How can a small protein grip a surface where oily side chains lie right beside charged ones? Covering the first releases water, but covering the second is costly unless polar partners replace the water lost. This is the problem a 93-residue minibinder faces on an archaeal winged helix-turn-helix transcriptional regulator. All structures and binding effects here are computed estimates, and none has been tested by experiment.

The target: MSIDGVIRYSDCLINIVMVADAGCENMVTDKVKRELEMLKRHLIILKHVMENEPIGILKLAEETGIPSHKVRYSLRVLEQEGLIAASAPGAVTTERTEAFLRDLDIAIDGLQETVRGLKEIKLER

The starting binder: GEEEEFERELEKDVELNGPYGREAAAFAEVARTGSEAALEAARRRIAKKLSGEQVELVLAILRELMRARSVRERRRYFFAAVDLFLEFMMQNQ

Predicted starting complex, target first:
């Protein structure tokens, strides 16, 4: 699965959680939704680094519409995971990026299965 | 500790800004020294790209950075200054 496909899939997972939560505010699921939204943001930024490396915070903010402080945060997360490196002209990907994308596909499939399983839990009286 | 982590954050942010790394580096020097010389160097660098009014807004944040006592406040003002500069760069394009 390409990184474009993973990003669309992450958006689908977020939408599934929103539909399951429709009709009322639910603090129990809000944290999970926020974590999925952060994951989506990290992947969008990684995608743009992959396509346009080397690239800096301003250009990433312009291309993604993501505010610069969130771009900075995502770049730090990606750098801590070894998926990008800082360099004088900006962020670049590393050798680990391809392996990450292969492992990410499997991880997203697992998340999808977990979310599907939540709907099987019947909370009725 | 906190000072060493902040120094690493400053160095990383200079690189992550890419073509605007020199401006981030000038702001980082204000954070390190708190000196009027560093502030003036930062002013001269951003004045090449921003209007006078925009420059004064960024400098107001850098002056707060110079006055800050804690690492947490210095971190907040440093990143606010960089982010405001980048916002003005996007507006001016």

The binder's first helix lies along target I57, L75 and the strand and loop around A86, and pairs charges with target R72, R76 and E79. Its fifth helix covers target I57 and L58 and also reaches R72. Each design makes substitutions in the running best, initially the starting binder, and is compared with it.

Does E15T with G18L improve predicted binding? No, it makes it far worse. Binder E15, in the first helix, rested on target A86 and S87, while G18, in the following loop, grazed target G56 and A88 through G90. The variant has no reliable placement. Threonine may be too short, or leucine too bulky for a glycine's space.

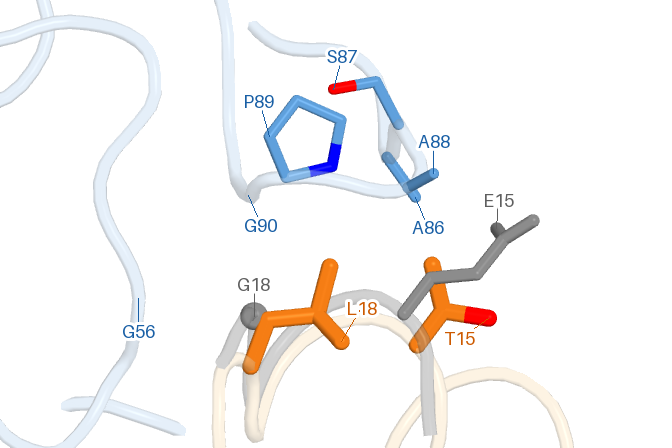
Binder E15T and G18L near target G56 and A86 through G90, with old side chains gray, new ones orange and target residues blue. Dashes in these pictures mark polar contacts in a single prediction; a bond that most other predictions lack is treated as absent in the text.

Before K12R with N17L goes on an order sheet, should we expect it to hurt binding? Yes, predicted binding suffers badly. In the first helix, binder K12 formed a salt bridge with target E79, and N17 brushed target G56 and I57. No dependable complex emerges. Arginine preserves the charge, so suspicion leans toward losing the polar asparagine, though neither substitution is tested alone.

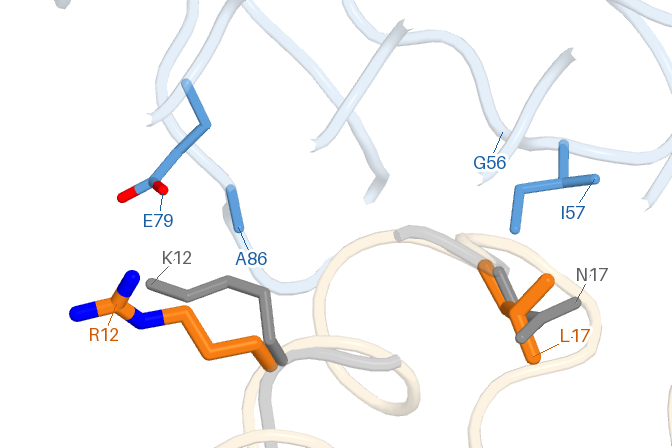
Binder K12R and N17L near target G56, I57, E79 and A86.

Hypothetically, would E15S make this binder better or worse? Much worse, by prediction. The binder again finds no convincing position, and here one substitution is responsible. Serine probably lacks the reach that let glutamate's carbon chain lie against target A86 and S87.

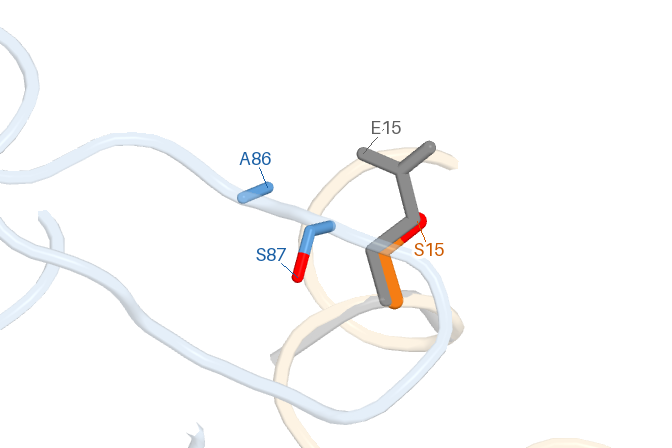
Binder E15S beside target A86 and S87.

Does D13P with L86V strengthen modeled binding? No, it weakens it greatly, leaving the docking uncertain. Binder D13 made a salt bridge with target R72, and L86, in the fifth helix, lay against target I57 and L58. Proline removes the charge and tends to disrupt helices, while valine shortens a hydrophobic contact. Either could be responsible.

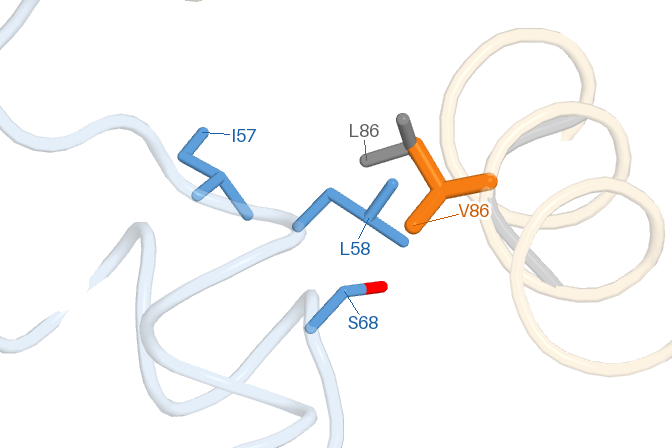
Binder L86V near target I57, L58 and S68.

Before ordering K12R with E15L, should we expect a cost in binding? No, the pair is predicted to help. Binder R12 keeps the salt bridge to target E79, and L15 extends the contact with target A86 and S87 to A88, although binder E9 loses its bridge to target R76. Leucine plausibly suits these small residues better than a charged group does, but the credit belongs to the pair. This becomes the running best.

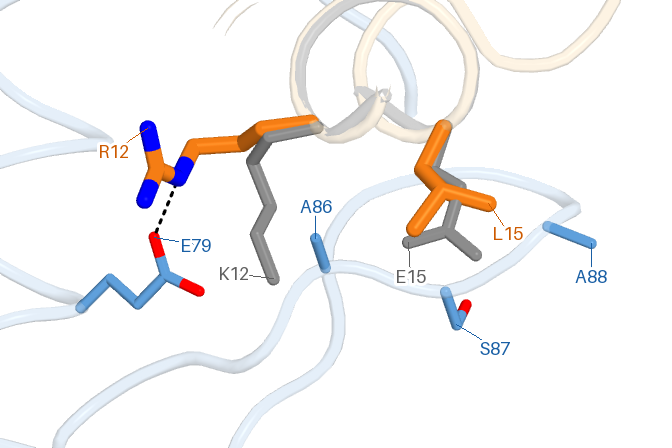
Binder K12R and E15L near target E79, A86, S87 and A88.

Would L15F be better or worse in the model? Worse. Phenylalanine touches the same target residues, A86 through A88, and binder E9 even regains its bridge to target R76. The contacts show no loss, so perhaps the rigid ring fits less comfortably than leucine.

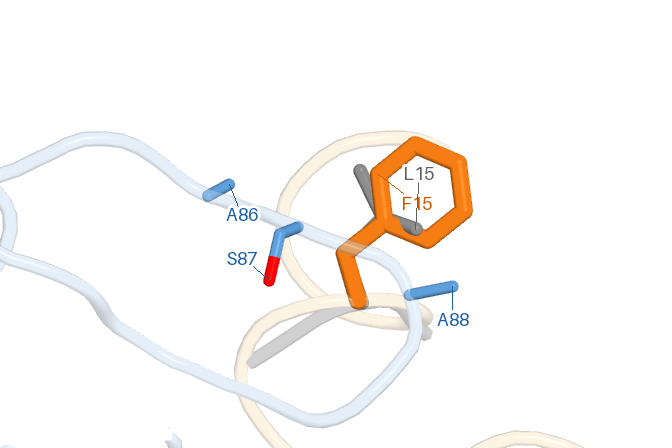
Binder L15F beside target A86, S87 and A88.

Does L57Y improve predicted binding? No, it makes it worse. Binder position 57, in the fourth helix, makes no lasting contact with the target as either residue, and the bridge from binder E9 to target R76 reappears. The interface offers no explanation for the decline.

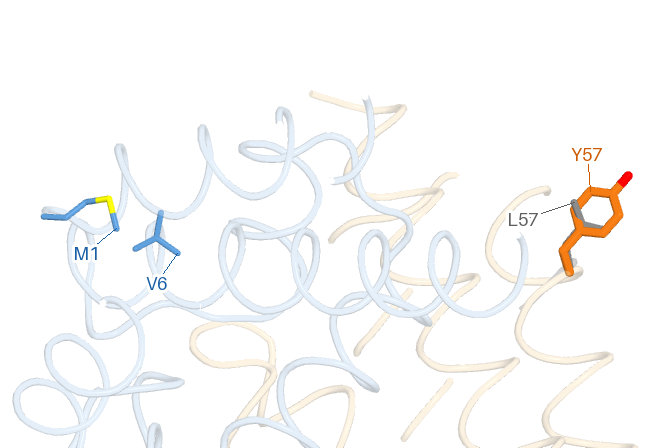
Binder L57Y with target M1 and V6.

If A60V with L86F were up for ordering, should we expect binding to suffer? Yes, severely, according to the model. The binder shifts, bringing its fourth helix into contact: V60 meets target I3 and V6, and L57 also meets V6. Binder F86 keeps target L58 but trades I57 for S68, while binder M90 loses target A61. The new contacts apparently cannot repay the disturbance to the fifth helix.

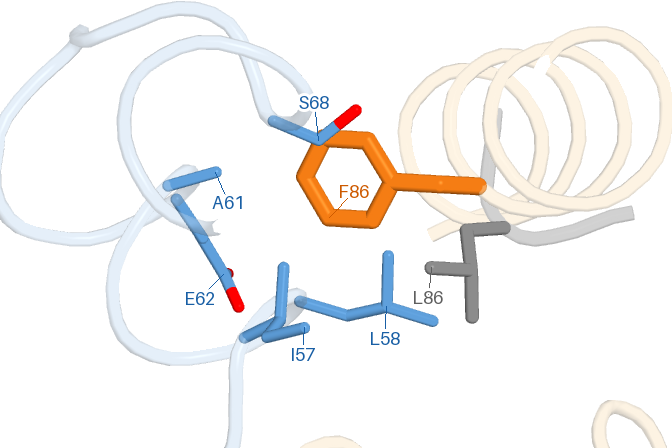
Binder L86F among target I57, L58, A61, E62 and S68.

Would L16F with P19E make predicted binding worse or better? Better. In the first helix, binder F16 retains leucine's backbone hydrogen bond to target I57 and its packing against target I57, L75, A86 and A91, and adds target E79 and I84. The ring seems to fill this largely hydrophobic pocket more fully. Binder position 19 has no steady contact before or after, but replacing proline could alter the loop. Both substitutions enter the running best.

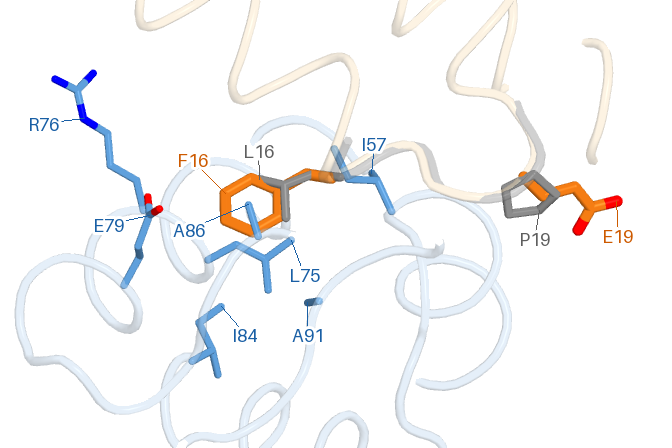
Binder L16F and P19E, with target I57, L75, R76, E79, I84, A86 and A91.

Does L15Y with D83S improve computed binding? No, it makes it far worse, with no trustworthy docked arrangement. Binder L15 covered target A86 through A88, and D83, in the fifth helix, hydrogen-bonded to target S68 and paired with R72. Serine cannot supply that charge, and tyrosine puts a ring where phenylalanine already fared poorly, so both may contribute.

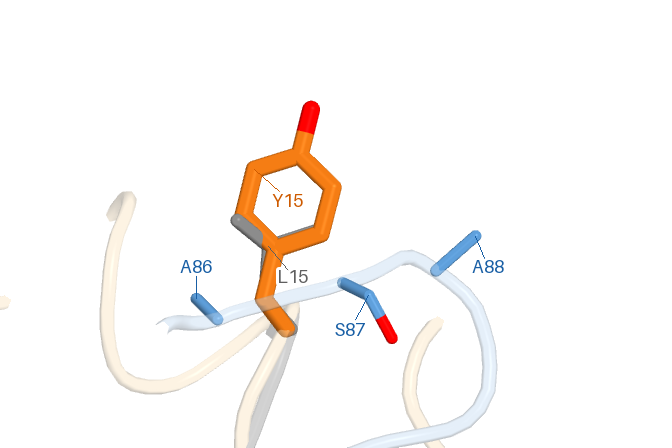
Binder L15Y beside target A86, S87 and A88.

Before we order V82M with L86Y, is it likely to hurt binding? Yes, the predicted loss is large, and the binder's placement becomes uncertain. In the fifth helix, binder V82 only skimmed target R72, while L86 sat against target I57 and L58. Both replacements are larger and may crowd the interface.

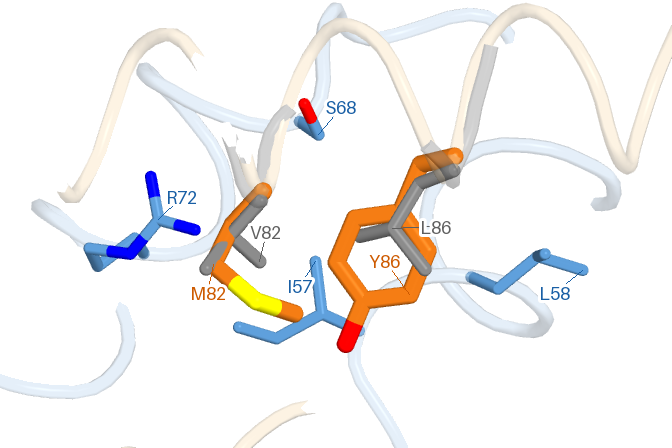
Binder V82M and L86Y near target I57, L58, S68 and R72.

Hypothetically, would Y20M bind better or worse? Better, the model says. This binder loop position rests on target L58 both before and after, so the contacts alone do not explain the gain. Flexible, nonpolar methionine may mold around leucine more easily than tyrosine can. Y20M joins the running best.

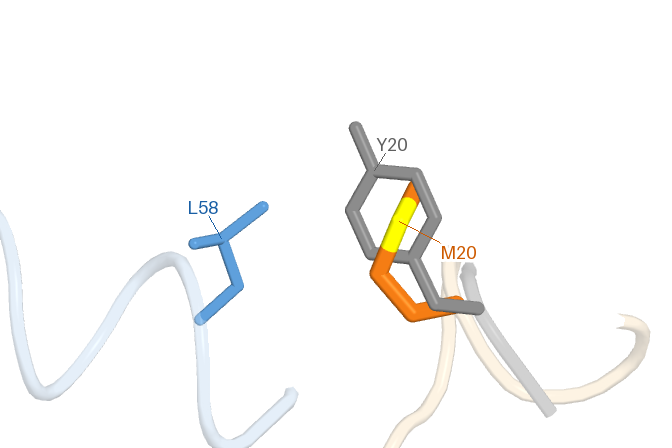
Binder Y20M beside target L58.

Does E19K improve predicted binding? No, it is roughly neutral. Binder E19 now just grazes target L58 and P89, and lysine makes no persistent contact. Tolerating a charge reversal suggests that this position mostly faces water. The running best keeps E19.

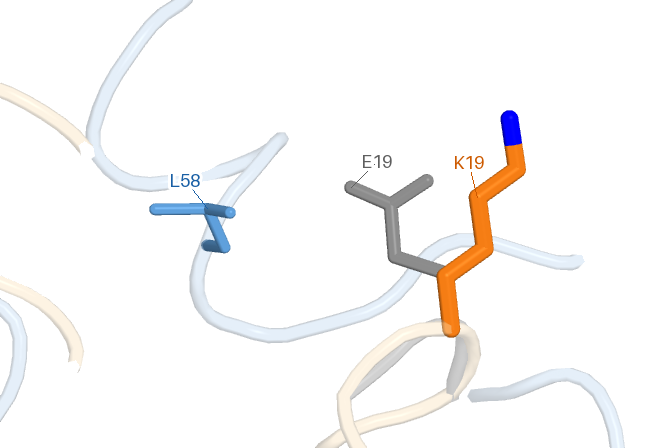
Binder E19K near target L58.

Would ordering G18V with M20A mean a loss in expected binding? Yes, a large one. Binder V18 presses on target G56 and P89, which glycine only brushed, but A20 no longer reaches target L58. Binder M89 also loses L58, although E19 moves against it. Uncovering that leucine and stiffening the loop are both plausible causes.

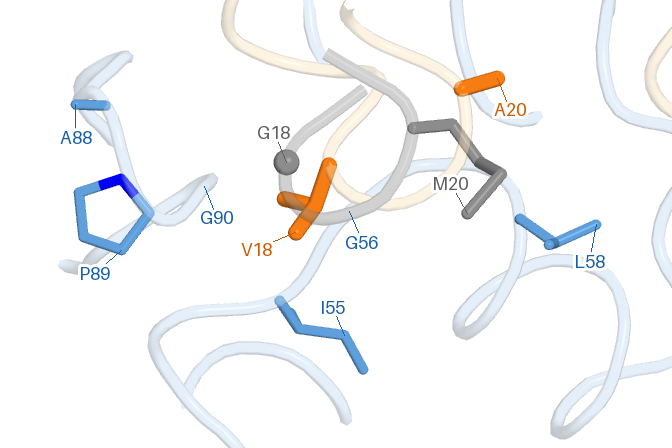
Binder G18V and M20A near target I55, G56, L58, A88, P89 and G90.

Would E19L make the modeled binder worse or better? Far worse, with no credible bound position. Glutamate's slight contacts with target L58 and P89 hardly account for this. Since proline and lysine are also tolerated, no particular charge is required; leucine may instead favor a different loop arrangement.

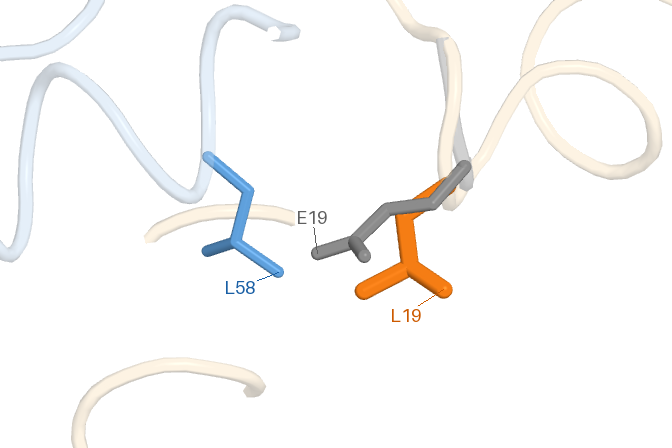
Binder E19L near target L58.

Does D13R improve predicted binding? No, it makes it far worse, and the complex is no longer well defined. Binder D13 packed against target R72 and paired with its charge. Arginine would replace that attraction with repulsion, with target R76 also nearby.

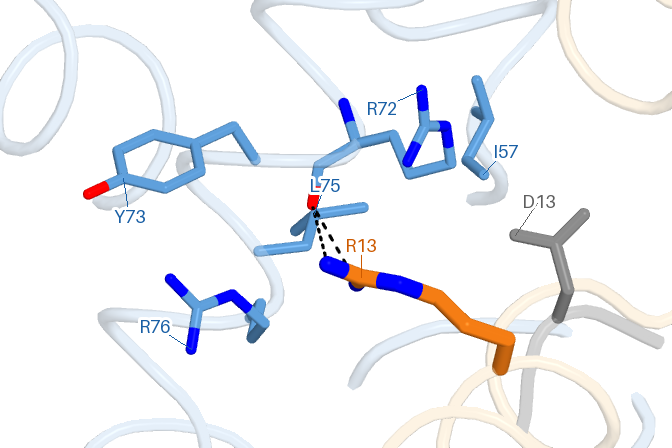
Binder D13R near target I57, R72, Y73, L75 and R76.

Before E9Q with F16L goes on order, should we expect it to hurt? Yes, predicted binding suffers. In the first helix, binder Q9 loses glutamate's faint contact with target R76. Binder L16 keeps the backbone hydrogen bond to target I57 but gives up target E79 and I84. The emptier pocket, the lost charge or both may matter.

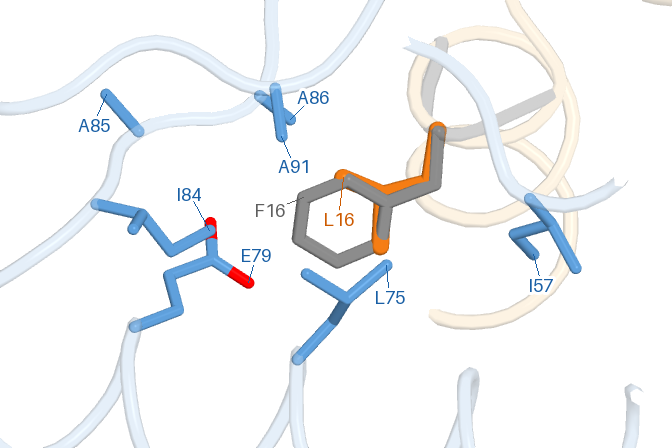
Binder F16L among target I57, L75, E79, I84, A85, A86 and A91.

Would R12L with F16L be better or worse by prediction? Neither. Binder L16 loses target E79, I84 and A91, while L12 packs against target E79 without a salt bridge. Binder R12 also sat close to the like charge of target R76, so relief from that repulsion may offset the losses. The running best is unchanged.

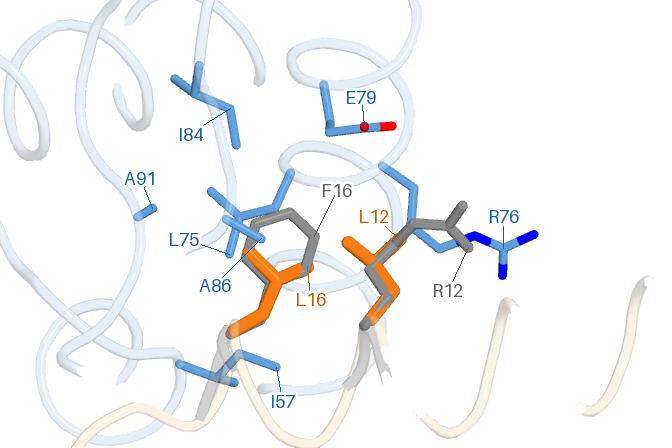
Binder R12L and F16L near target I57, L75, R76, E79, I84, A86 and A91.

Does N17F improve predicted binding? No, it makes it far worse. Binder F17 packs against target I57, which asparagine only skimmed, but binder D13 loses its packing and salt bridge with target R72, and L15 loses target A88. The ring seems to win one contact by displacing the first helix.

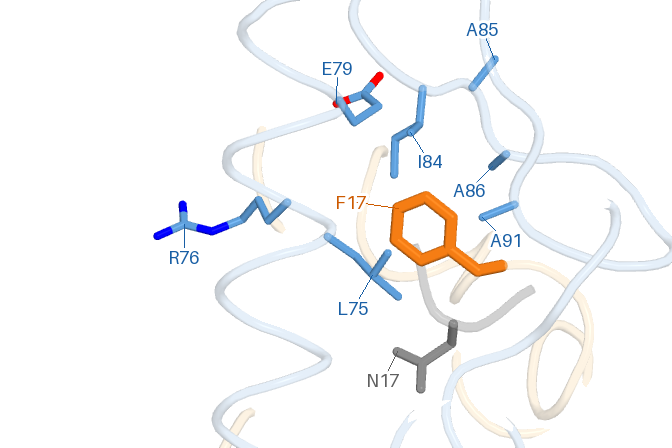
Binder N17F, with target L75, R76, E79, I84, A85, A86 and A91.

The best design overall carries K12R, E15L, L16F, P19E and Y20M. It is predicted to bind far better than the starting binder, with a confidently modeled interface.

Its sequence: GEEEEFERELERDVLFNGEMGREAAAFAEVARTGSEAALEAARRRIAKKLSGEQVELVLAILRELMRARSVRERRRYFFAAVDLFLEFMMQNQ

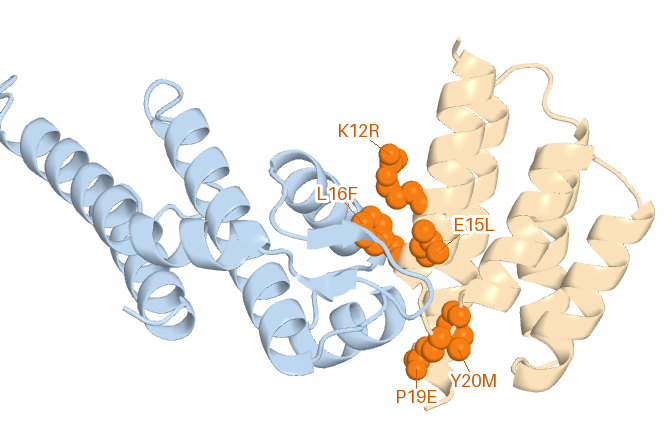
The final complex, with the target pale blue, the binder pale orange and side chains that differ from the start as orange spheres.

The predictions favor a binder that covers the target's hydrophobic patches with well-sized side chains and pairs acids with target R72. In the first helix, that means aspartate at 13, leucine at 15 against target A86 through A88, and a hydrophobic residue at 16 whose backbone bonds to target I57. Phenylalanine fills that pocket most fully, though leucine does about as well when position 12 is also leucine, so the salt bridge to target E79 appears negotiable.

Around target L58, the favored arrangement has binder M20, L86, M89 and M90. Binder F79 and D83 flank target R72, and Q93 hydrogen-bonds to target E62. Of these, only position 20 was varied alone, though every design replacing D83 or L86 fared much worse.

The predictions argue against a positive charge at binder position 13, very short or aromatic residues at 15, large hydrophobic residues at 17, and leucine at 19, where either charge serves. Glycine remains the safest choice at 18. Above all, they disfavor added bulk that gains a contact while unseating the contacts around it.